Antibody Fv variants against an OB domain-containing protein

The target, an OB domain-containing protein: MDTITRFSLLSIVLGLTGLYFISNLEPELVKISEIDKTYLNKIVSTSGKVRNLYISNSSTLFLVLEENGKKIDVVMFRASNINLGKGDYVLVKGEVCLYKNKLEIIAREIKKL

The starting Fv, numbered sequentially along each chain: VH: QVQLQESGPGLVAPSQSLSITCTVSGFSLTKYDVNWVRQPPGKGLEWLGMIWDDGSTSYNSALKSRLSISKDNSKSQVFLKMNSLHTDDTARYYCARAESDNMDYWGQGTTLTVSS VL: DIVLTQSPASLSASVGETVTITCRASGNVFNWLAWYQQKQGKSPQLLVYYESSLADGVPSRFSGSGSGTQYSLKINSLQPDDFGSYYCQHAMSFPYTFGGGTKLEIK

Predicted structure:
Amino acid sequence: MDTITRFSLLSIVLGLTGLYFISNLEPELVKISEIDKTYLNKIVSTSGKVRNLYISNSSTLFLVLEENGKKIDVVMFRASNINLGKGDYVLVKGEVCLYKNKLEIIAREIKKL
Amino acid sequence: QVQLQESGPGLVAPSQSLSITCTVSGFSLTKYDVNWVRQPPGKGLEWLGMIWDDGSTSYNSALKSRLSISKDNSKSQVFLKMNSLHTDDTARYYCARAESDNMDYWGQGTTLTVSS
Amino acid sequence: DIVLTQSPASLSASVGETVTITCRASGNVFNWLAWYQQKQGKSPQLLVYYESSLADGVPSRFSGSGSGTQYSLKINSLQPDDFGSYYCQHAMSFPYTFGGGTKLEIK
């Protein structure tokens, strides 16, 4: 196997390895009970059951997620075509923010599990 | 002290309707959910549905077409109604309080027999 | 619907023994699993919720464990008052379902 073929194979392996690591860069999965002020302005993933939901006239989705008695508010702007209901177990990806002295998540993505 | 008590007709003919009342005390129906569960004689437990603290409901899909759960917060009562009864609906019927899906307090149950 | 399969369906054990009852789910229930005890002629009583949390007033000789689709209830140092039926129940999705039950008989 000549030198050009060796470098080409190495480049392919490095490219595929790089894509693998990039595809695995996900926000840290954090329990609702563990989300505190150290997560402010960080992107997290968290899971919980939908306790309450409401969609405003401006298409803002408001959720309350609950797991093992701990709750967190979730807000998603411009939420359309929502197929969520009370009791659904969901994974939320979003930024931890402080609103009216309470932590909440501004969601980028909500996935029903 | 938290208590739930079911009250029902006892014996009903097939094709008729069931109405069971769950009377609660020691907690507010606006702060807790209430579930309905039944148990046929000598058999296991079957979840029927629930009414949330805000008055919305969720049902077992197998029974949804025949089942209705409602409540009166001011009277501390939850109601289970079931239409088109079959002999297979013979069971002990329970109401149970839930906090975050944990059915922590149960009534004594009331027996329904469906027989001609 | 998620089906819960309990085993064994029945067992006999002596006072002071340790027993383990298992519950297998047909799909992942993400620790939304509870255990109930039902003594003959009585209503069910919550023992364990959210996989391993003990309900108020439940002795520490009861313990829950598991994850995913496999869960267990362990009873250490079995007492005469522990005989009866045990049910697992999931709250992952609607409908909630119960296992078929395990009858525990004291020798």
């Amino acid at each position: 196997m000549d030198t050009i073929t060796r470098f080409s194979l190495l480049s392919i392996v490095l490219g595929l390895t790089g894509l693998y690591f990039i595809s695995n860069l996900e926000p840290e999965l954090v329990k609702i009970s563990e989300i505190d002020k150290t997560y402010l302005n960080k992107i997290v993933s968290t899971s919980g059951k939908v306790r309450n939901l409401y969609i405003s006239n401006s298409s803002t989705l408001f959720l309350v997620l609950e797991e093992n008695g701990k709750k967190i508010d979730v807000v998603m702007f411009r939420a359309s075509n929502i197929n969520l209901g009370k009791g659904d177990y969901v994974l939320v990806k979003g930024e931890v923010c402080l609103y009216k002295n309470k932590l909440e998540i501004i969601a980028r993505e909500i996935k029903k599990l | 002290q938290v208590q739930l008590q079911e009250s029902g007709p006892g014996l009903v003919a097939p094709s008729q309707s069931l109405s069971i009342t769950c009377t609660v005390s020691g907690f507010s129906l606006t702060k807790y959910d209430v579930n309905w569960v039944r148990q046929p004689p000598g058999k296991g437990l079957e979840w029927l549905g629930m009414i949330w603290d805000d008055g919305s409901t969720s049902y077992n899909s197998a029974l949804k077409s025949r089942l209705s759960i409602s409540k009166d917060n001011s009277k501390s009562q939850v109601f289970l109604k079931m239409n088109s009864l079959h002999t297979d609906d013979t069971a002990r019927y329970y109401c149970a309080r839930a906090e975050s899906d944990n059915m922590d307090y149960w009534g004594q149950g009331t027996t329904l027999t469906v027989s001609s | 619907d998620i089906v819960l399969t309990q085993s064994p369906a029945s067992l006999s054990a002596s006072v002071g023994e340790t027993v383990t009852i298992t519950c297998r789910a047909s799909g992942n229930v993400f620790n939304w699993l509870a255990w109930y005890q039902q003594k003959q002629g009585k209503s069910p009583q919550l023992l364990v919720y959210y996989e391993s949390s003990l309900a108020d007033g439940v002795p520490s000789r009861f313990s829950g464990s598991g994850s995913g689709t496999q869960y267990s209830l362990k009873i250490n140092s079995l007492q005469p008052d522990d005989f009866g039926s045990y049910y697992c129940q999931h709250a992952m999705s609607f409908p909630y379902t119960f296992g078929g039950g395990t009858k525990l008989e004291i020798k």

All structures and binding outcomes here were predicted by computer, and none was measured.

1. The first candidate combined light S53N with light A91T, and the modelled interaction became much stronger than that of the starting Fv. In CDR-L2, serine 53 had only grazed target N68, whereas the longer asparagine hydrogen-bonded to it. In CDR-L3, threonine 91 kept alanine's backbone hydrogen bond to target K49. Target E66 also gained packing from light W32, although it now lay near the like charge of heavy D101. The new hydrogen bond plausibly helped, but neither substitution was tested alone. Both were carried forward, making this design the incumbent, or best so far.

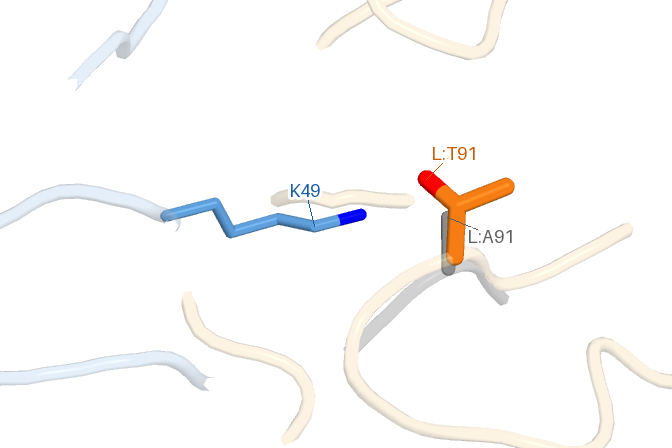
Light A91T beside target K49, with the old side chain in gray, the new one in orange and the target in blue. In every panel, a dashed line is a polar contact in that particular model; only those that persist from model to model count as bonds in the text.

2. Heavy D101E together with light M92F weakened the modelled interaction, so the incumbent stayed. In CDR-H3, glutamate kept aspartate's salt bridge to target K49, added packing against it and was no longer close to target E66. In CDR-L3, phenylalanine lay against target Y89, as methionine had. Light W32 lost its packing on target E66, a possible cost, but these mixed changes did not clearly explain the result.

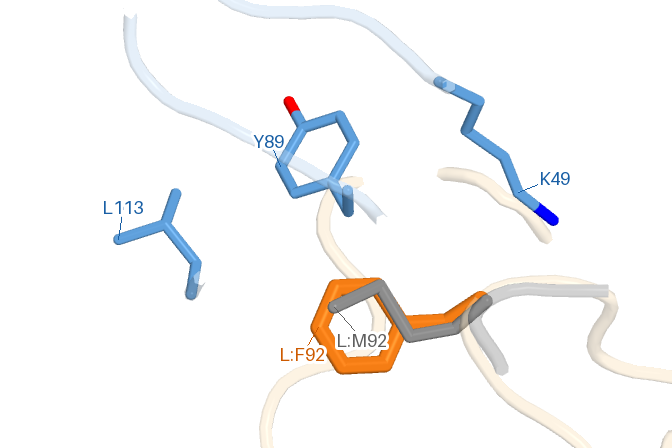
Light M92F with target K49, Y89 and L113.

3. With heavy S56D, the modelled interaction was much weaker than the incumbent's. This CDR-H2 serine had hydrogen-bonded to K86, in a target loop, and the variant could not be placed reliably on the target. An acid near a lysine might seem attractive, but heavy D53 and D54 were already close by, and another negative charge may have been too many.

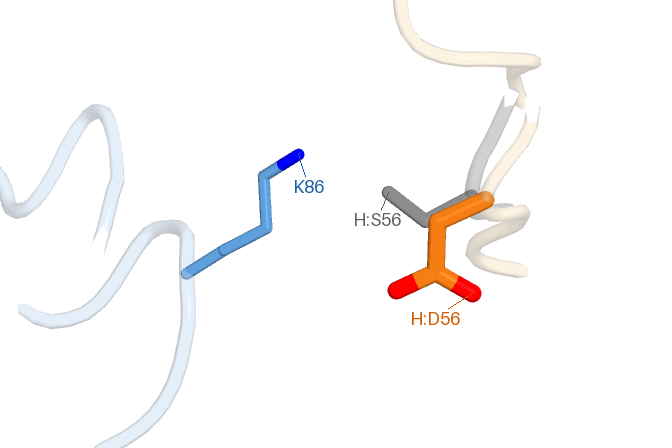
Heavy S56D near target K86, laid onto the incumbent's pose.

4. The substitution heavy D54S greatly weakened the modelled interaction. The CDR-H2 aspartate had formed a salt bridge with target K86, and no dependable binding arrangement emerged with serine. Being shorter and neutral, serine probably could not replace that charge pairing.

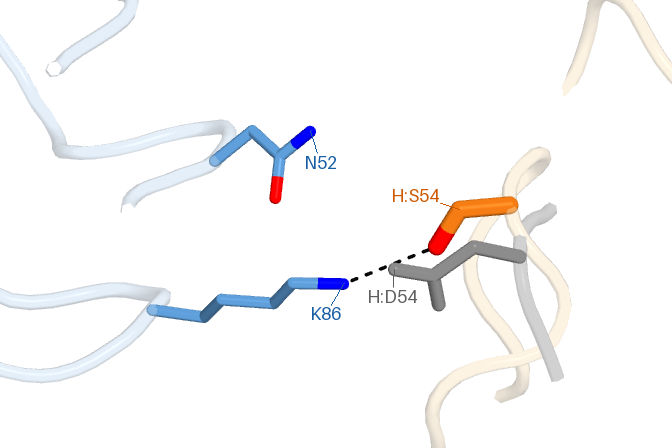
Heavy D54S with target N52 and K86.

5. Pairing heavy W52Y with heavy D101Q gave a much weaker modelled interaction. In the incumbent, the CDR-H2 tryptophan rested against target R51, K86 and G87, while the aspartate paired with target K49. The candidate's own contacts were uncertain. A smaller ring, a lost charge or both could have been responsible.

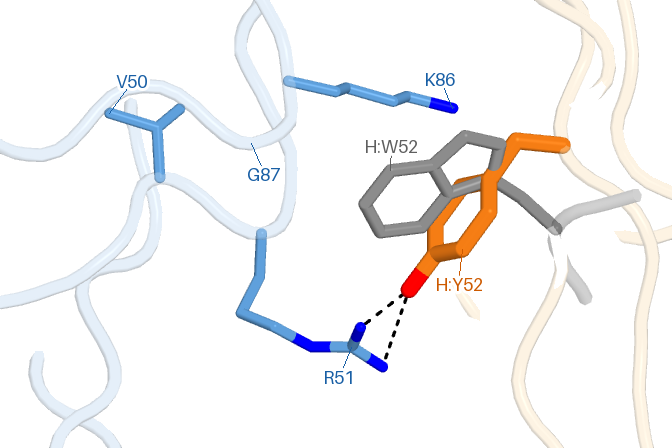
Heavy W52Y among target V50, R51, K86 and G87.

6. Heavy D101E was next combined with light M92W, and the modelled interaction weakened sharply. The original residues had supplied a salt bridge to target K49 and packing on target Y89, but the new complex had no trustworthy geometry. Candidate 2 differed only in having phenylalanine at light 92 and lost less, suggesting that bulky tryptophan fitted this site poorly.

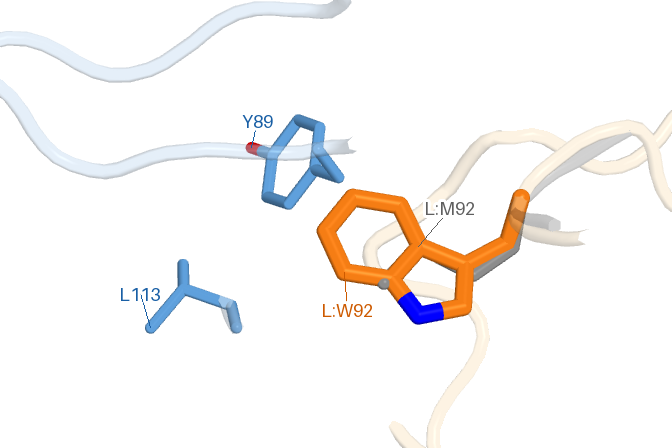
Light M92W near target Y89 and L113, superimposed on the incumbent's pose.

7. Heavy D54N left the modelled interaction far weaker. Asparagine resembles aspartate in size but lacks its charge, and the salt bridge to target K86 dwindled to a glancing contact. Heavy D53 switched its salt bridge from target R51 to K86, and heavy W52 lost its packing on R51. Meanwhile, heavy D101 moved away from target E66 and paired with R51, and light M92 reached target L113. These new contacts evidently did not compensate. Together with heavy D54S, this pointed to a need for negative charge at that position.

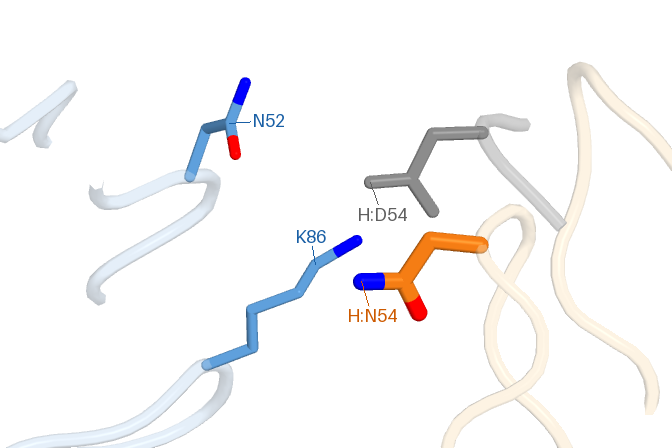
Heavy D54N beside target N52 and K86.

8. A much weaker modelled interaction followed heavy S100I. This CDR-H3 serine had hydrogen-bonded to target E66 in the starting design, though it only brushed that residue in the incumbent. With isoleucine, the Fv's placement became uncertain. A branched hydrophobic side chain may have been hard to accommodate against such a charged surface.

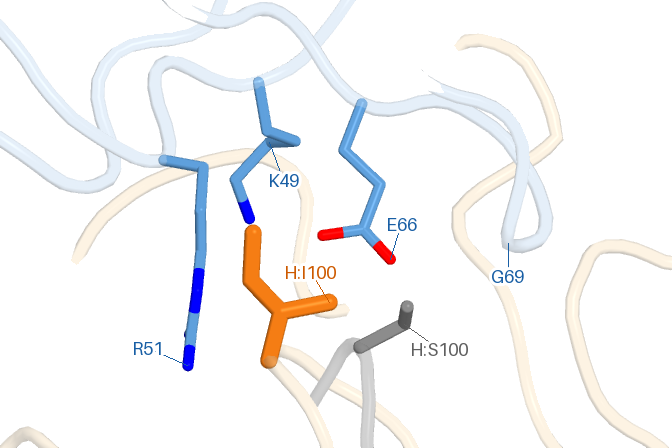
Heavy S100I with target K49, R51, E66 and G69.

9. On its own, heavy W52Y made the modelled interaction much weaker. Tryptophan had covered target R51, K86 and G87, whereas tyrosine yielded no reliable complex. The broad indole probably suited the long basic side chains and exposed glycine backbone better than a single ring did. This substitution was enough to produce a loss like that of candidate 5, leaving the effect of heavy D101Q unknown.

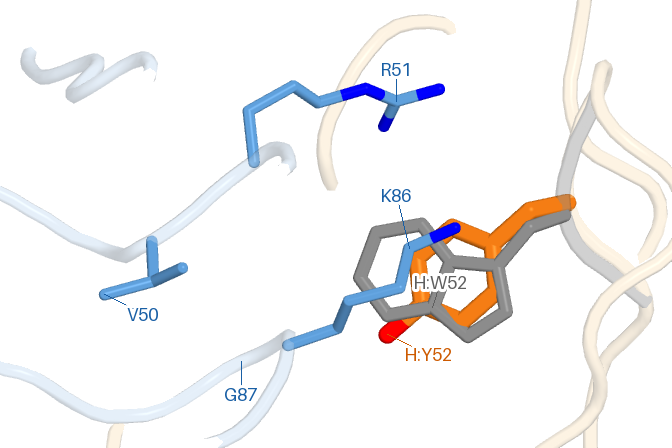
Heavy W52Y laid onto the incumbent's pose, with target V50, R51, K86 and G87.

10. The candidate carrying light Y50H showed a far weaker modelled interaction. The CDR-L2 tyrosine had hydrogen-bonded to target E67 and packed against both E67 and N68. Histidine's contacts could not be assigned with confidence. Although also aromatic and polar, it is shorter and may have lacked the reach to do both jobs.

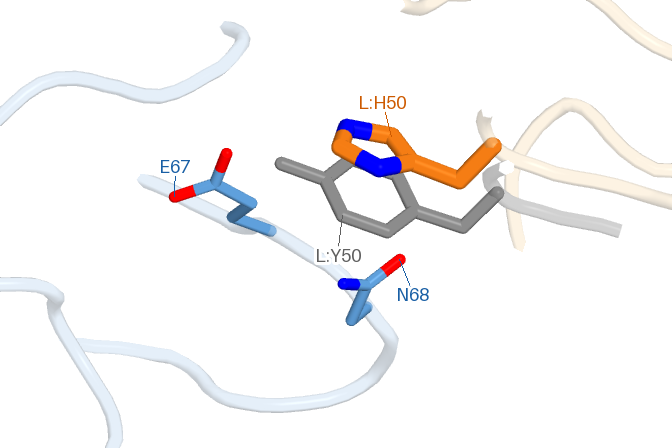
Light Y50H next to target E67 and N68.

11. When heavy S100K was combined with light N53Q, the modelled interaction became much weaker. The serine had lightly touched target E66, and the asparagine had hydrogen-bonded to target N68. Lysine might in principle have paired with E66, but no convincing bound arrangement appeared. Crowding at heavy 100 would fit the isoleucine result, although glutamine's extra length could equally have misplaced its amide.

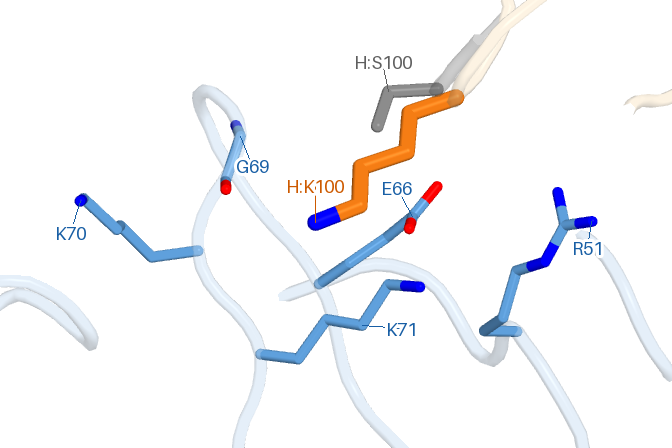
Heavy S100K on the incumbent's pose, with target R51, E66, G69, K70 and K71.

12. Heavy W52Y plus light Y50N weakened the modelled interaction greatly. The original rings had engaged separate target patches, tryptophan at R51, K86 and G87 and tyrosine at E67 and N68. With both changed, the binding geometry was unresolved. Since heavy W52Y was already damaging alone, this said little about asparagine at light 50.

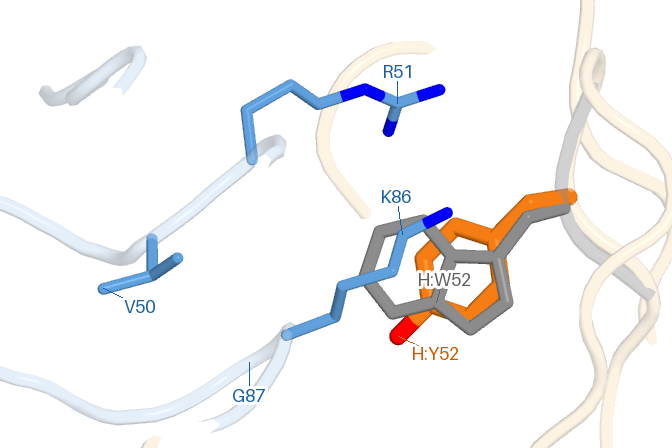
Heavy W52Y overlaid on the incumbent's pose beside target V50, R51, K86 and G87.

13. After heavy D33N, the modelled interaction was far weaker. The CDR-H1 aspartate had formed a salt bridge with target R51, and its neutral counterpart gave no well-defined complex. Because the shape changed so little, charge was the likely requirement, even with heavy D53 available to pair with the same arginine.

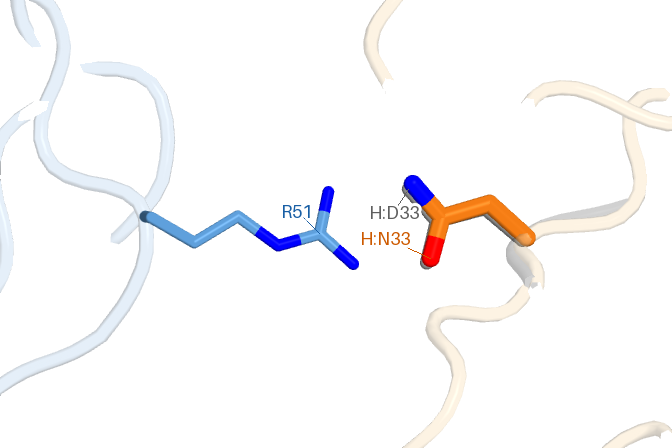
Heavy D33N near target R51, placed on the incumbent's pose.

14. Light F30K and light F94Q together produced a much weaker modelled interaction. In CDR-L1, lysine still lay against target Y89, though without phenylalanine's ring. In CDR-L3, glutamine made no lasting contact where phenylalanine had skimmed target K86 and G87. As in candidate 7, heavy D53 moved from target R51 to K86, heavy W52 lost its packing on R51, and heavy D101 left the vicinity of target E66 and paired with R51. That rearrangement may have been unfavorable, but it could not be traced to either substitution.

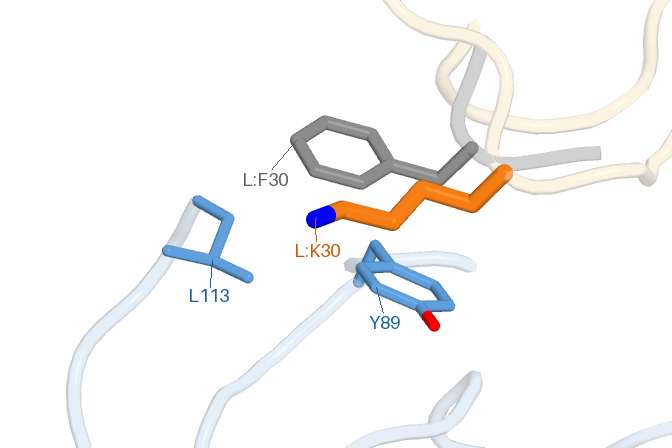
Light F30K with target Y89 and L113.

15. With light E51G, the modelled interaction became stronger, and this candidate replaced the incumbent. Neither glutamate nor glycine at this CDR-L2 position made steady contact with the target, so the contacts did not explain the gain. Removing an acid may have eased longer-range repulsion from target E66 and E67, or glycine may have let the loop settle more comfortably.

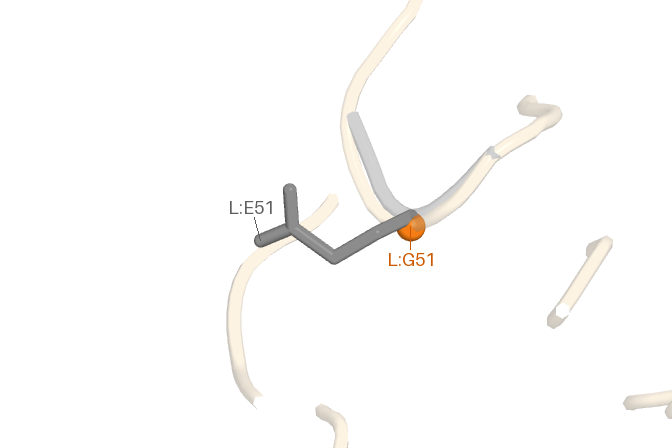
Light E51G, with no target residue near enough to be drawn.

16. Light F30I with light W32Y made the modelled interaction much weaker than that of the new incumbent. Isoleucine preserved packing on target Y89. Tyrosine, also in CDR-L1, kept tryptophan's contacts with target K49 and Y89 but lost those with E66 and E67. The smaller ring's reduced coverage was a plausible cause, although a cost from light F30I could not be excluded.

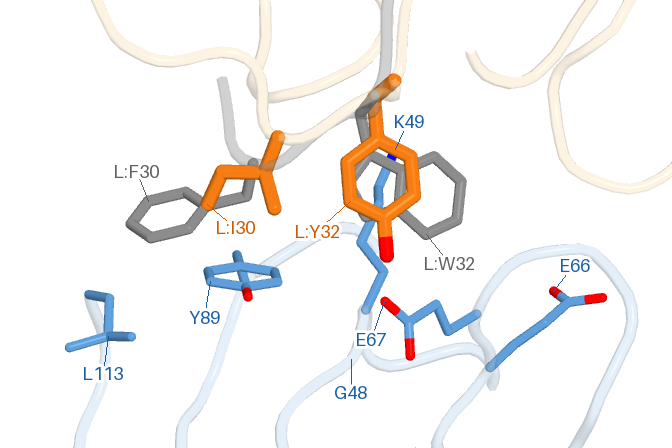
Light W32Y and F30I with target G48, K49, E66, E67, Y89 and L113.

The best design overall was candidate 15, which carried light E51G, S53N and A91T with an unchanged heavy chain. Its modelled interaction was much stronger than the starting Fv's, and its interface was predicted with moderate confidence.

Its sequence: VH: QVQLQESGPGLVAPSQSLSITCTVSGFSLTKYDVNWVRQPPGKGLEWLGMIWDDGSTSYNSALKSRLSISKDNSKSQVFLKMNSLHTDDTARYYCARAESDNMDYWGQGTTLTVSS VL: DIVLTQSPASLSASVGETVTITCRASGNVFNWLAWYQQKQGKSPQLLVYYGSNLADGVPSRFSGSGSGTQYSLKINSLQPDDFGSYYCQHTMSFPYTFGGGTKLEIK

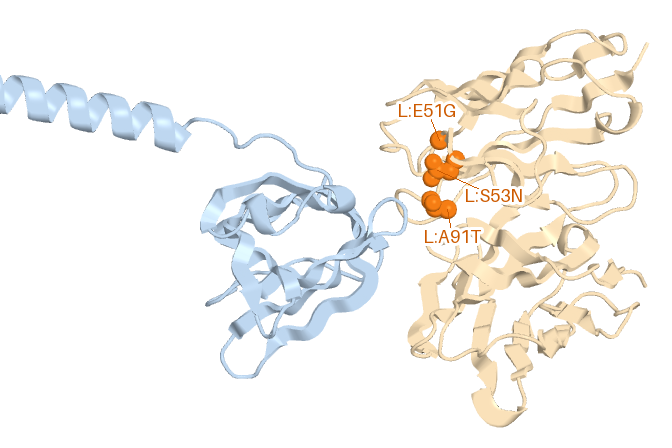
The whole final complex, with the target in pale blue, the Fv in pale orange and the substitutions light E51G, S53N and A91T marked by orange spheres.

Against this target, the predictions favored heavy-chain acids facing basic residues: D33 and D53 at target R51, D54 at target K86, and D101 at target K49. The evidence for charge was clearest at heavy 33 and 54, where even asparagine was very costly. Beside these acids, the predictions preferred a broad tryptophan at heavy 52 and small, polar serines at heavy 56 and 100, which hydrogen-bonded to target K86 and E66 respectively.

On the light chain, the favored design placed F30, W32 and flexible M92 around target Y89, with W32 also spanning target K49, E66 and E67. Light Y50 and N53 supplied hydrogen bonds to target E67 and N68, while light Y96 and the backbone of light T91 bonded to target K49. Glycine was preferred to glutamate at light 51, despite making no steady contact.

The predictions argued against neutralizing the acids at heavy 33 or 54, adding one at heavy 56, shrinking the rings at heavy 52 or light 50, and putting a bulky residue at heavy 100. Large aromatics at light 92 and replacements for the aromatics at light 30, 32 and 94 also looked unfavorable, though these were tested only in pairs of substitutions.